# Fitting a minibinder to an HxlR family regulator

The surface this binder covers is largely helical, with hydrophobic side chains bordered by charged ones. It belongs to an HxlR family DNA-binding transcriptional regulator from Actinomycetes. All structures and outcomes here come from computation, not laboratory measurement.

Target: MLSGKWTAMLVRELLCGPLRFGELRAALGNPSAKTLTDRLRALEHDGVLTRTLYPEIPPRVEYELTERGRELWPVLTALHDWGVGHPRA

Starting binder, 76 residues: SESVEELKKIVLELLEEVKKLAEERKDSLDPEEIEDLERIMEMLEKFVKSGDIGPFIFEIMVEYLKPVIKFLKKKQ

Every mutation is in the binder, and the residues it touches are the target's. Each design is compared with the current lead, initially the starting binder.

## Lysine in place of Leu65

Leu65, in helix 3, rests against target Leu79. What does lysine do here?

Result: The predicted loss is large, and no reliable bound arrangement emerges. A charge is probably costly in this hydrophobic setting.

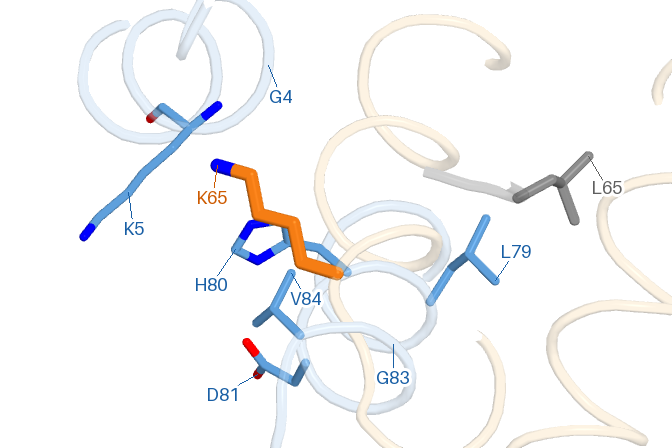
Lysine (orange) in place of Leu65 (gray), overlaid on the earlier pose, with target Leu79 and His80 in blue. Each close-up shows one of several predicted models, with close polar atoms joined by dashes; only those that persist from model to model count as bonds in the text.

## Leucine in place of Ile40

Ile40, in helix 2, contacts target Ala78 and Leu79. Does its isomer behave differently?

Result: The prediction hardly moves. Leucine keeps both contacts and adds Trp82, so either shape seems to fit.

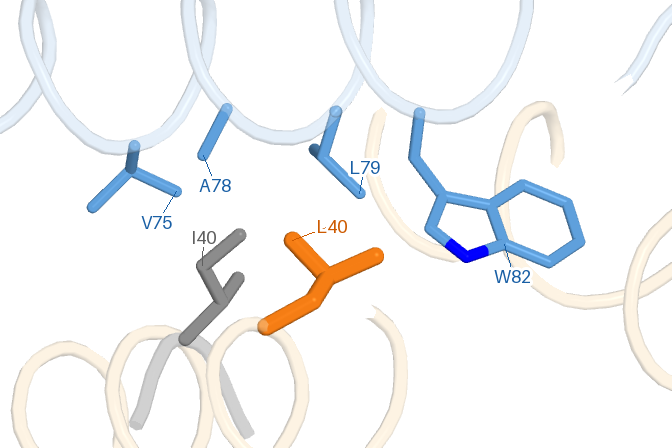
Leucine in place of Ile40, with target Ala78, Leu79 and Trp82.

## Isoleucine in place of Val68

Val68, in helix 3, leans on target Trp82. What follows from one more carbon?

Result: The modelled interface improves, and this design becomes the current lead. Isoleucine still meets Trp82, perhaps filling the space beside its ring more fully.

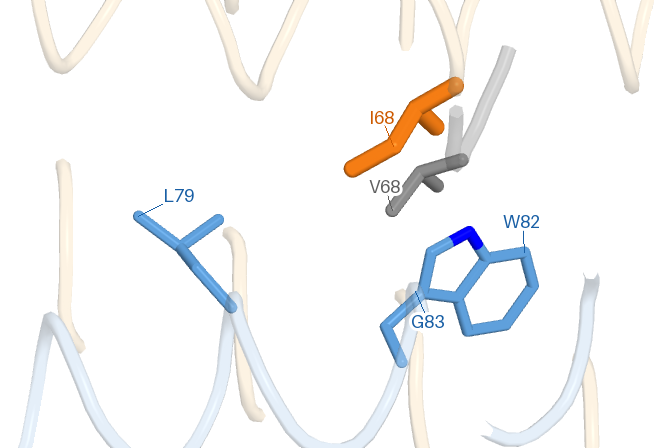
Isoleucine in place of Val68, with target Leu79 and Trp82.

## Lysine in place of Ile60, phenylalanine in place of Tyr64

In helix 3, Ile60 touches target Ser3, Gly4 and Thr7. Tyr64 touches Gly4, Leu79 and His80 and hydrogen-bonds to the Lys5 backbone. How does the pair fare?

Result: It comes out far behind in the prediction. Lys60 sits near the target's like-charged Arg39, while Phe64 lies against Leu79 and Trp82 without the hydrogen bond. Repulsion and lost contact with the target's N-terminus may both contribute.

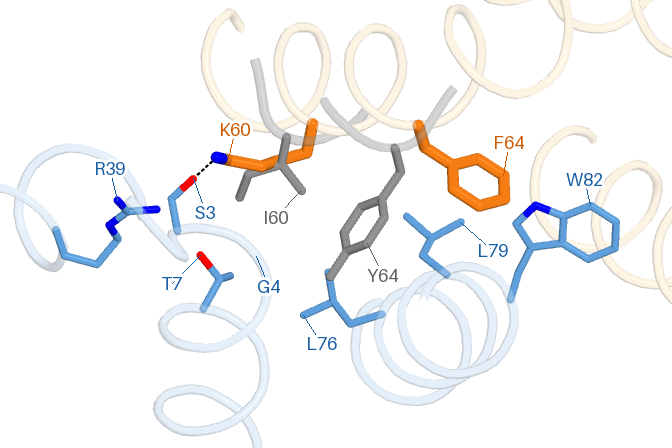
Lysine in place of Ile60 and phenylalanine in place of Tyr64, with target Gly4, Arg39, Leu79 and Trp82.

## Tryptophan in place of Phe71

Phe71, in helix 3, meets target Trp82 and His86. Does a larger ring matter?

Result: Predicted binding stays level. Tryptophan has the same partners, suggesting that phenylalanine is large enough.

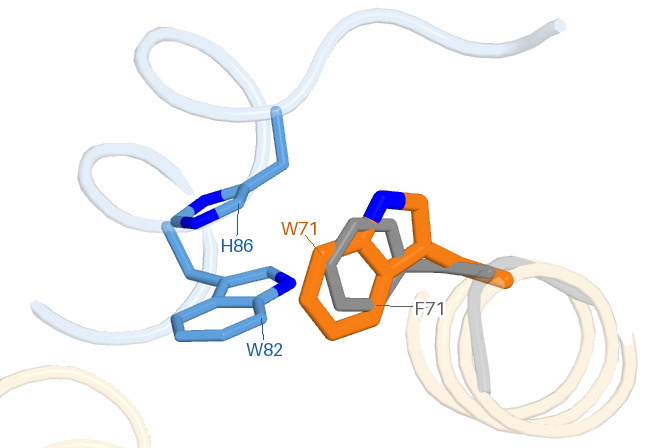
Tryptophan in place of Phe71, with target Trp82 and His86.

## Tyrosine in place of Phe47

Phe47, in helix 2, lies against target Arg68, Glu71, Leu72 and Val75. What does a hydroxyl change?

Result: The predicted effect is negligible. The ring keeps these contacts, and the hydroxyl finds no new partner.

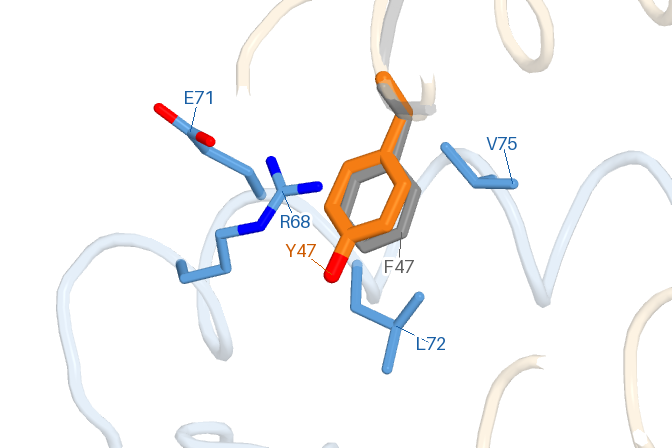
Tyrosine in place of Phe47, with target Arg68, Glu71, Leu72 and Val75.

## Arginine in place of Lys74

Lys74, in helix 3, only grazes target Ala89. How does arginine compare?

Result: The two tie in the prediction. Arginine keeps the charge and remains just as peripheral.

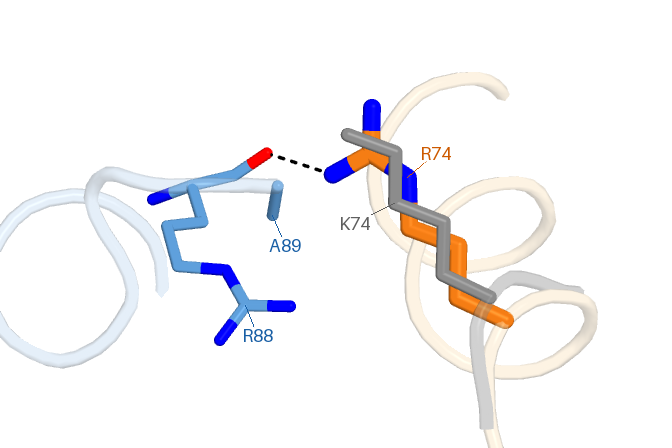
Arginine in place of Lys74, with target Arg88 and Ala89.

## Asparagine in place of Ile57

Ile57, early in helix 3, contacts target Asp46 and Val48, and its backbone hydrogen-bonds to Asp46. What happens with a polar side chain?

Result: The modelled interface deteriorates sharply. The backbone bond survives, but the Val48 contact disappears, suggesting that this spot needs hydrophobic bulk.

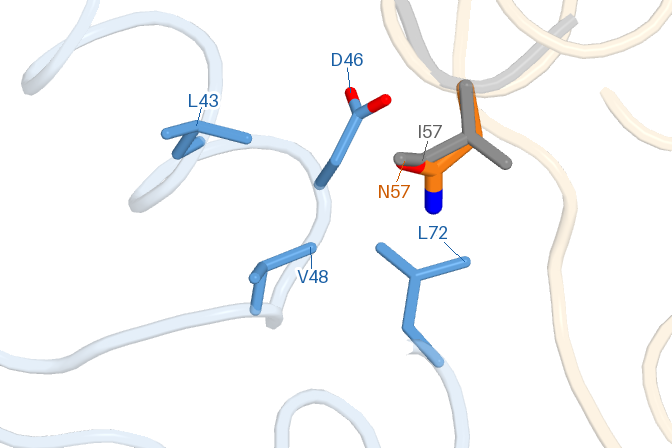
Asparagine in place of Ile57, with target Asp46, Val48 and Leu72.

## Glutamine in place of Asp36, phenylalanine in place of Met61

Asp36, in helix 2, skims target Trp82. Met61, in helix 3, scarcely reaches Leu72, Val75 and Leu79. What do these mutations do together?

Result: They bring a predicted gain and are carried forward in the current lead. Gln36 settles against Trp82, and Phe61 engages all three aliphatic residues. Fuller packing is a likely reason, though neither mutation is tested alone.

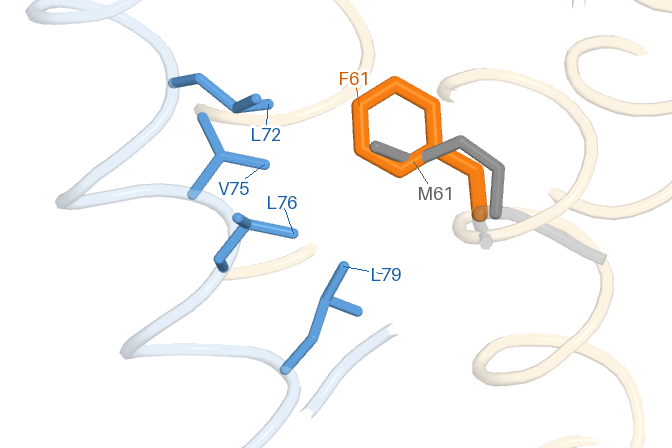
Phenylalanine in place of Met61, with target Leu72, Val75 and Leu79.

## Lysine in place of Ser50

Ser50, in helix 2, hydrogen-bonds to target Arg68. What is lysine's effect?

Result: Predicted binding is essentially unchanged. Lysine forms a salt bridge with Glu71 instead, apparently an even trade.

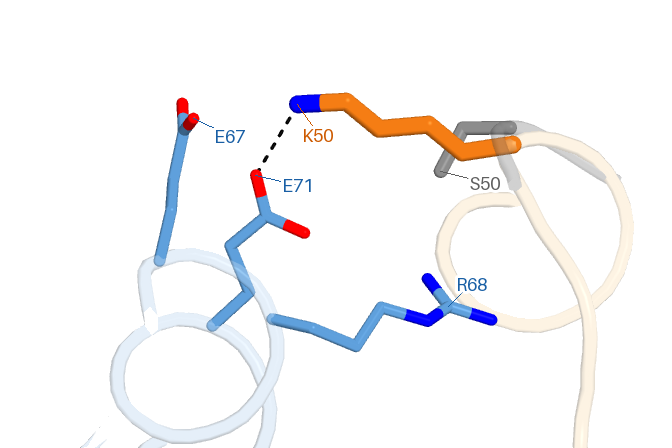
Lysine in place of Ser50, with target Arg68 and Glu71.

## Valine in place of both Leu44 and Gly54

Leu44, in helix 2, brushes target Val75, and the loop residue Gly54 makes backbone hydrogen bonds with Asp46. How do two valines fare?

Result: The predicted effect is negative. Val44 touches Leu79, while Val54 contacts Asp46 without the hydrogen bonds. Branching could strain the loop or alter helix packing, so either mutation may be responsible.

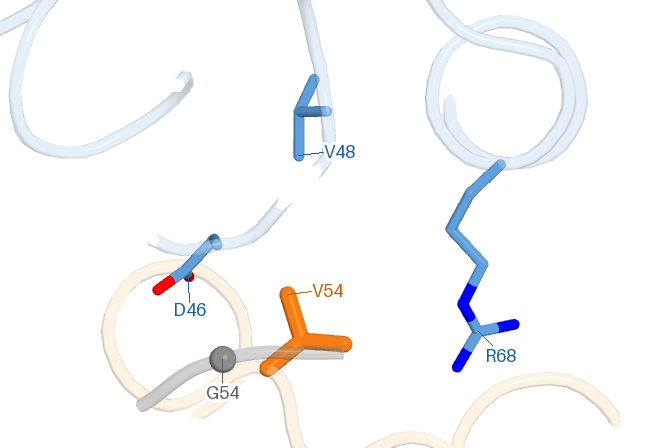
Valine in place of Gly54, with target Asp46, Val48 and Arg68.

## Valine in place of Gln36

Gln36 now rests on target Trp82. Does a small hydrophobic residue make a difference?

Result: Neither a gain nor a loss is predicted. Valine also reaches Trp82, so glutamine's amide seems dispensable.

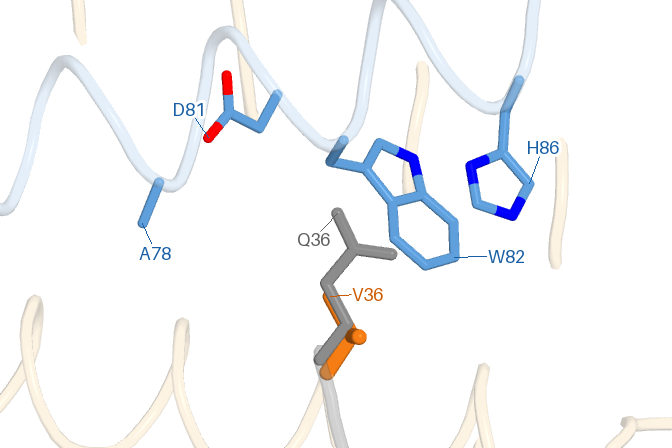
Valine in place of Gln36, with target Ala78 and Trp82.

## Tryptophan in place of Tyr64

Tyr64 contacts target Gly4, Leu79 and His80 and hydrogen-bonds to the Lys5 backbone. What does tryptophan do?

Result: It draws level in the prediction. The hydrogen bond goes, but added packing against Lys5 and Leu76 may compensate.

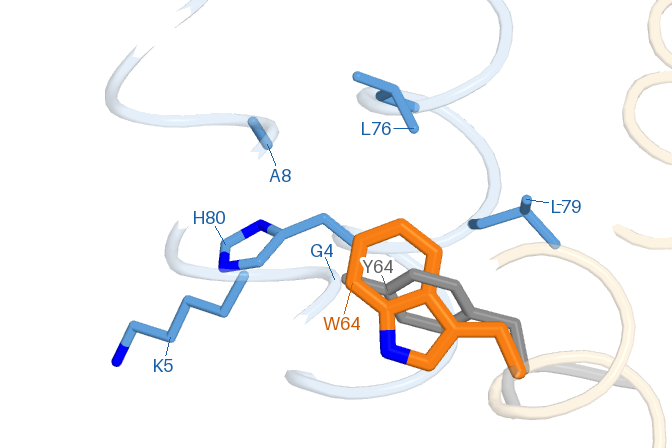
Tryptophan in place of Tyr64, with target Gly4, Lys5, Leu76, Leu79 and His80.

## Tyrosine in place of Leu44

Leu44 makes only light contact with target Val75. How does an aromatic ring compare?

Result: Tyrosine is predicted to diminish binding greatly, despite meeting both Val75 and Leu79. Those contacts do not explain the loss; possibly the site tolerates little departure from leucine's shape.

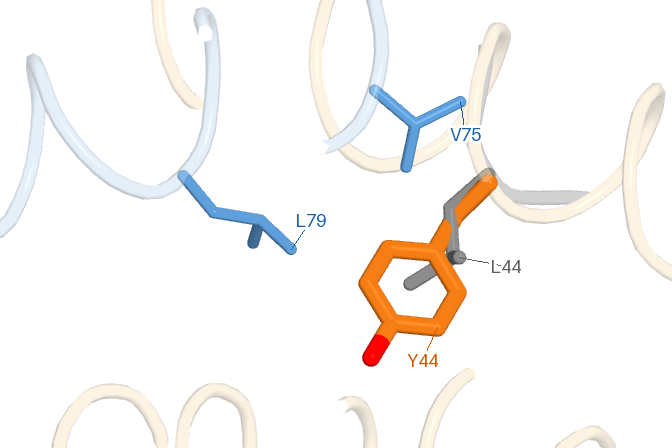
Tyrosine in place of Leu44, with target Val75 and Leu79.

## Valine in place of Ile53

Ile53, in the loop, lies at the fringe of target Asp46, Val48 and Arg68. Does shortening it matter?

Result: The modelled interface holds steady. Valine only grazes Arg68, but there was probably little to lose. Binder Gly54 also drops its hydrogen bonds to Asp46, so these appear expendable.

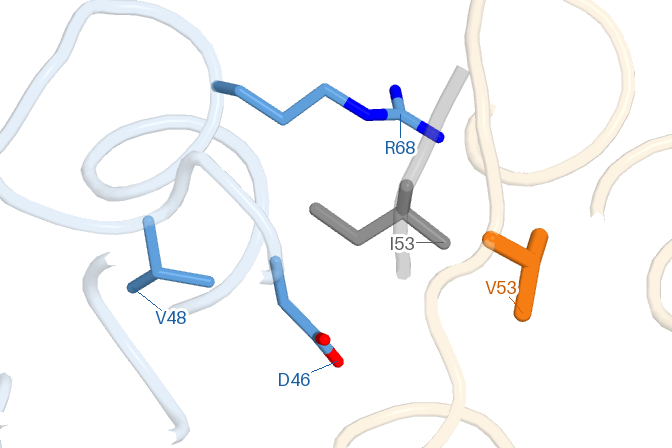
Valine in place of Ile53, with target Asp46, Val48 and Arg68.

## Phenylalanine in place of Gly51, threonine in place of Phe56

In the loop, the Gly51 backbone hydrogen-bonds to target Arg68. Phe56, in helix 3, covers Ala42 and Leu43, with a backbone bond to Asp46. What is the combined effect?

Result: The prediction is about the same. Phe51 trades its hydrogen bond for packing against Glu67, Arg68 and Glu71, while Thr56 touches Leu2 and Asp46 and keeps its backbone bond. Gains and losses may cancel.

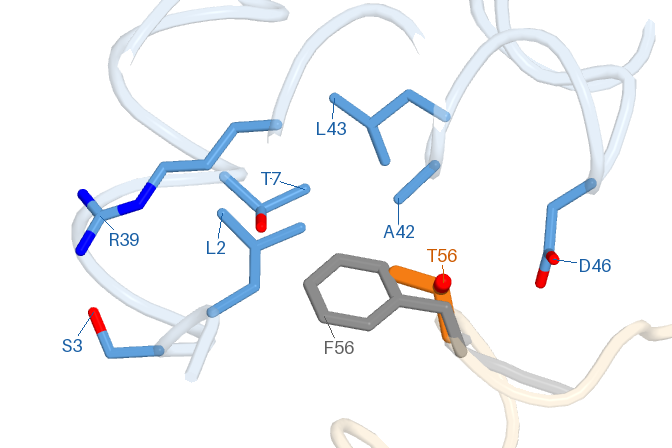
Threonine in place of Phe56, with target Leu2, Ala42, Leu43 and Asp46.

## What this target wants from a binder

The best design carries isoleucine in place of Val68, glutamine in place of Asp36 and phenylalanine in place of Met61. It comes out far ahead of the start in the prediction, with a confidently modelled interface.

Final binder: SESVEELKKIVLELLEEVKKLAEERKDSLDPEEIEQLERIMEMLEKFVKSGDIGPFIFEIFVEYLKPIIKFLKKKQ

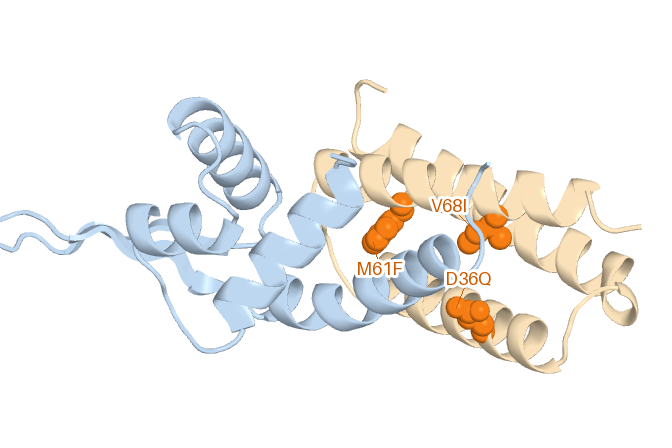
The final complex, target pale blue and binder pale orange, with side chains that differ from the start as orange spheres.

The predictions favor close hydrophobic packing along target Leu72, Val75, Leu79 and Trp82. On the binder, that means an aromatic ring at 47, isoleucine or leucine at 40, isoleucine at 68 and a ring at 71. They also favor phenylalanine at 61 together with an uncharged residue at 36.

Elsewhere, they favor binder Ile57 against target Val48, with its backbone bonded to Asp46, and Ile60 plus tyrosine or tryptophan at 64 against the target's N-terminus. Binder positions 50, 53 and 74 tolerate the alternatives tried.

The predictions argue against lysine at 65, asparagine at 57 and tyrosine at 44, and against the pairs Lys60 with Phe64 and Val44 with Val54. A new contact alone is no guarantee of a predicted gain.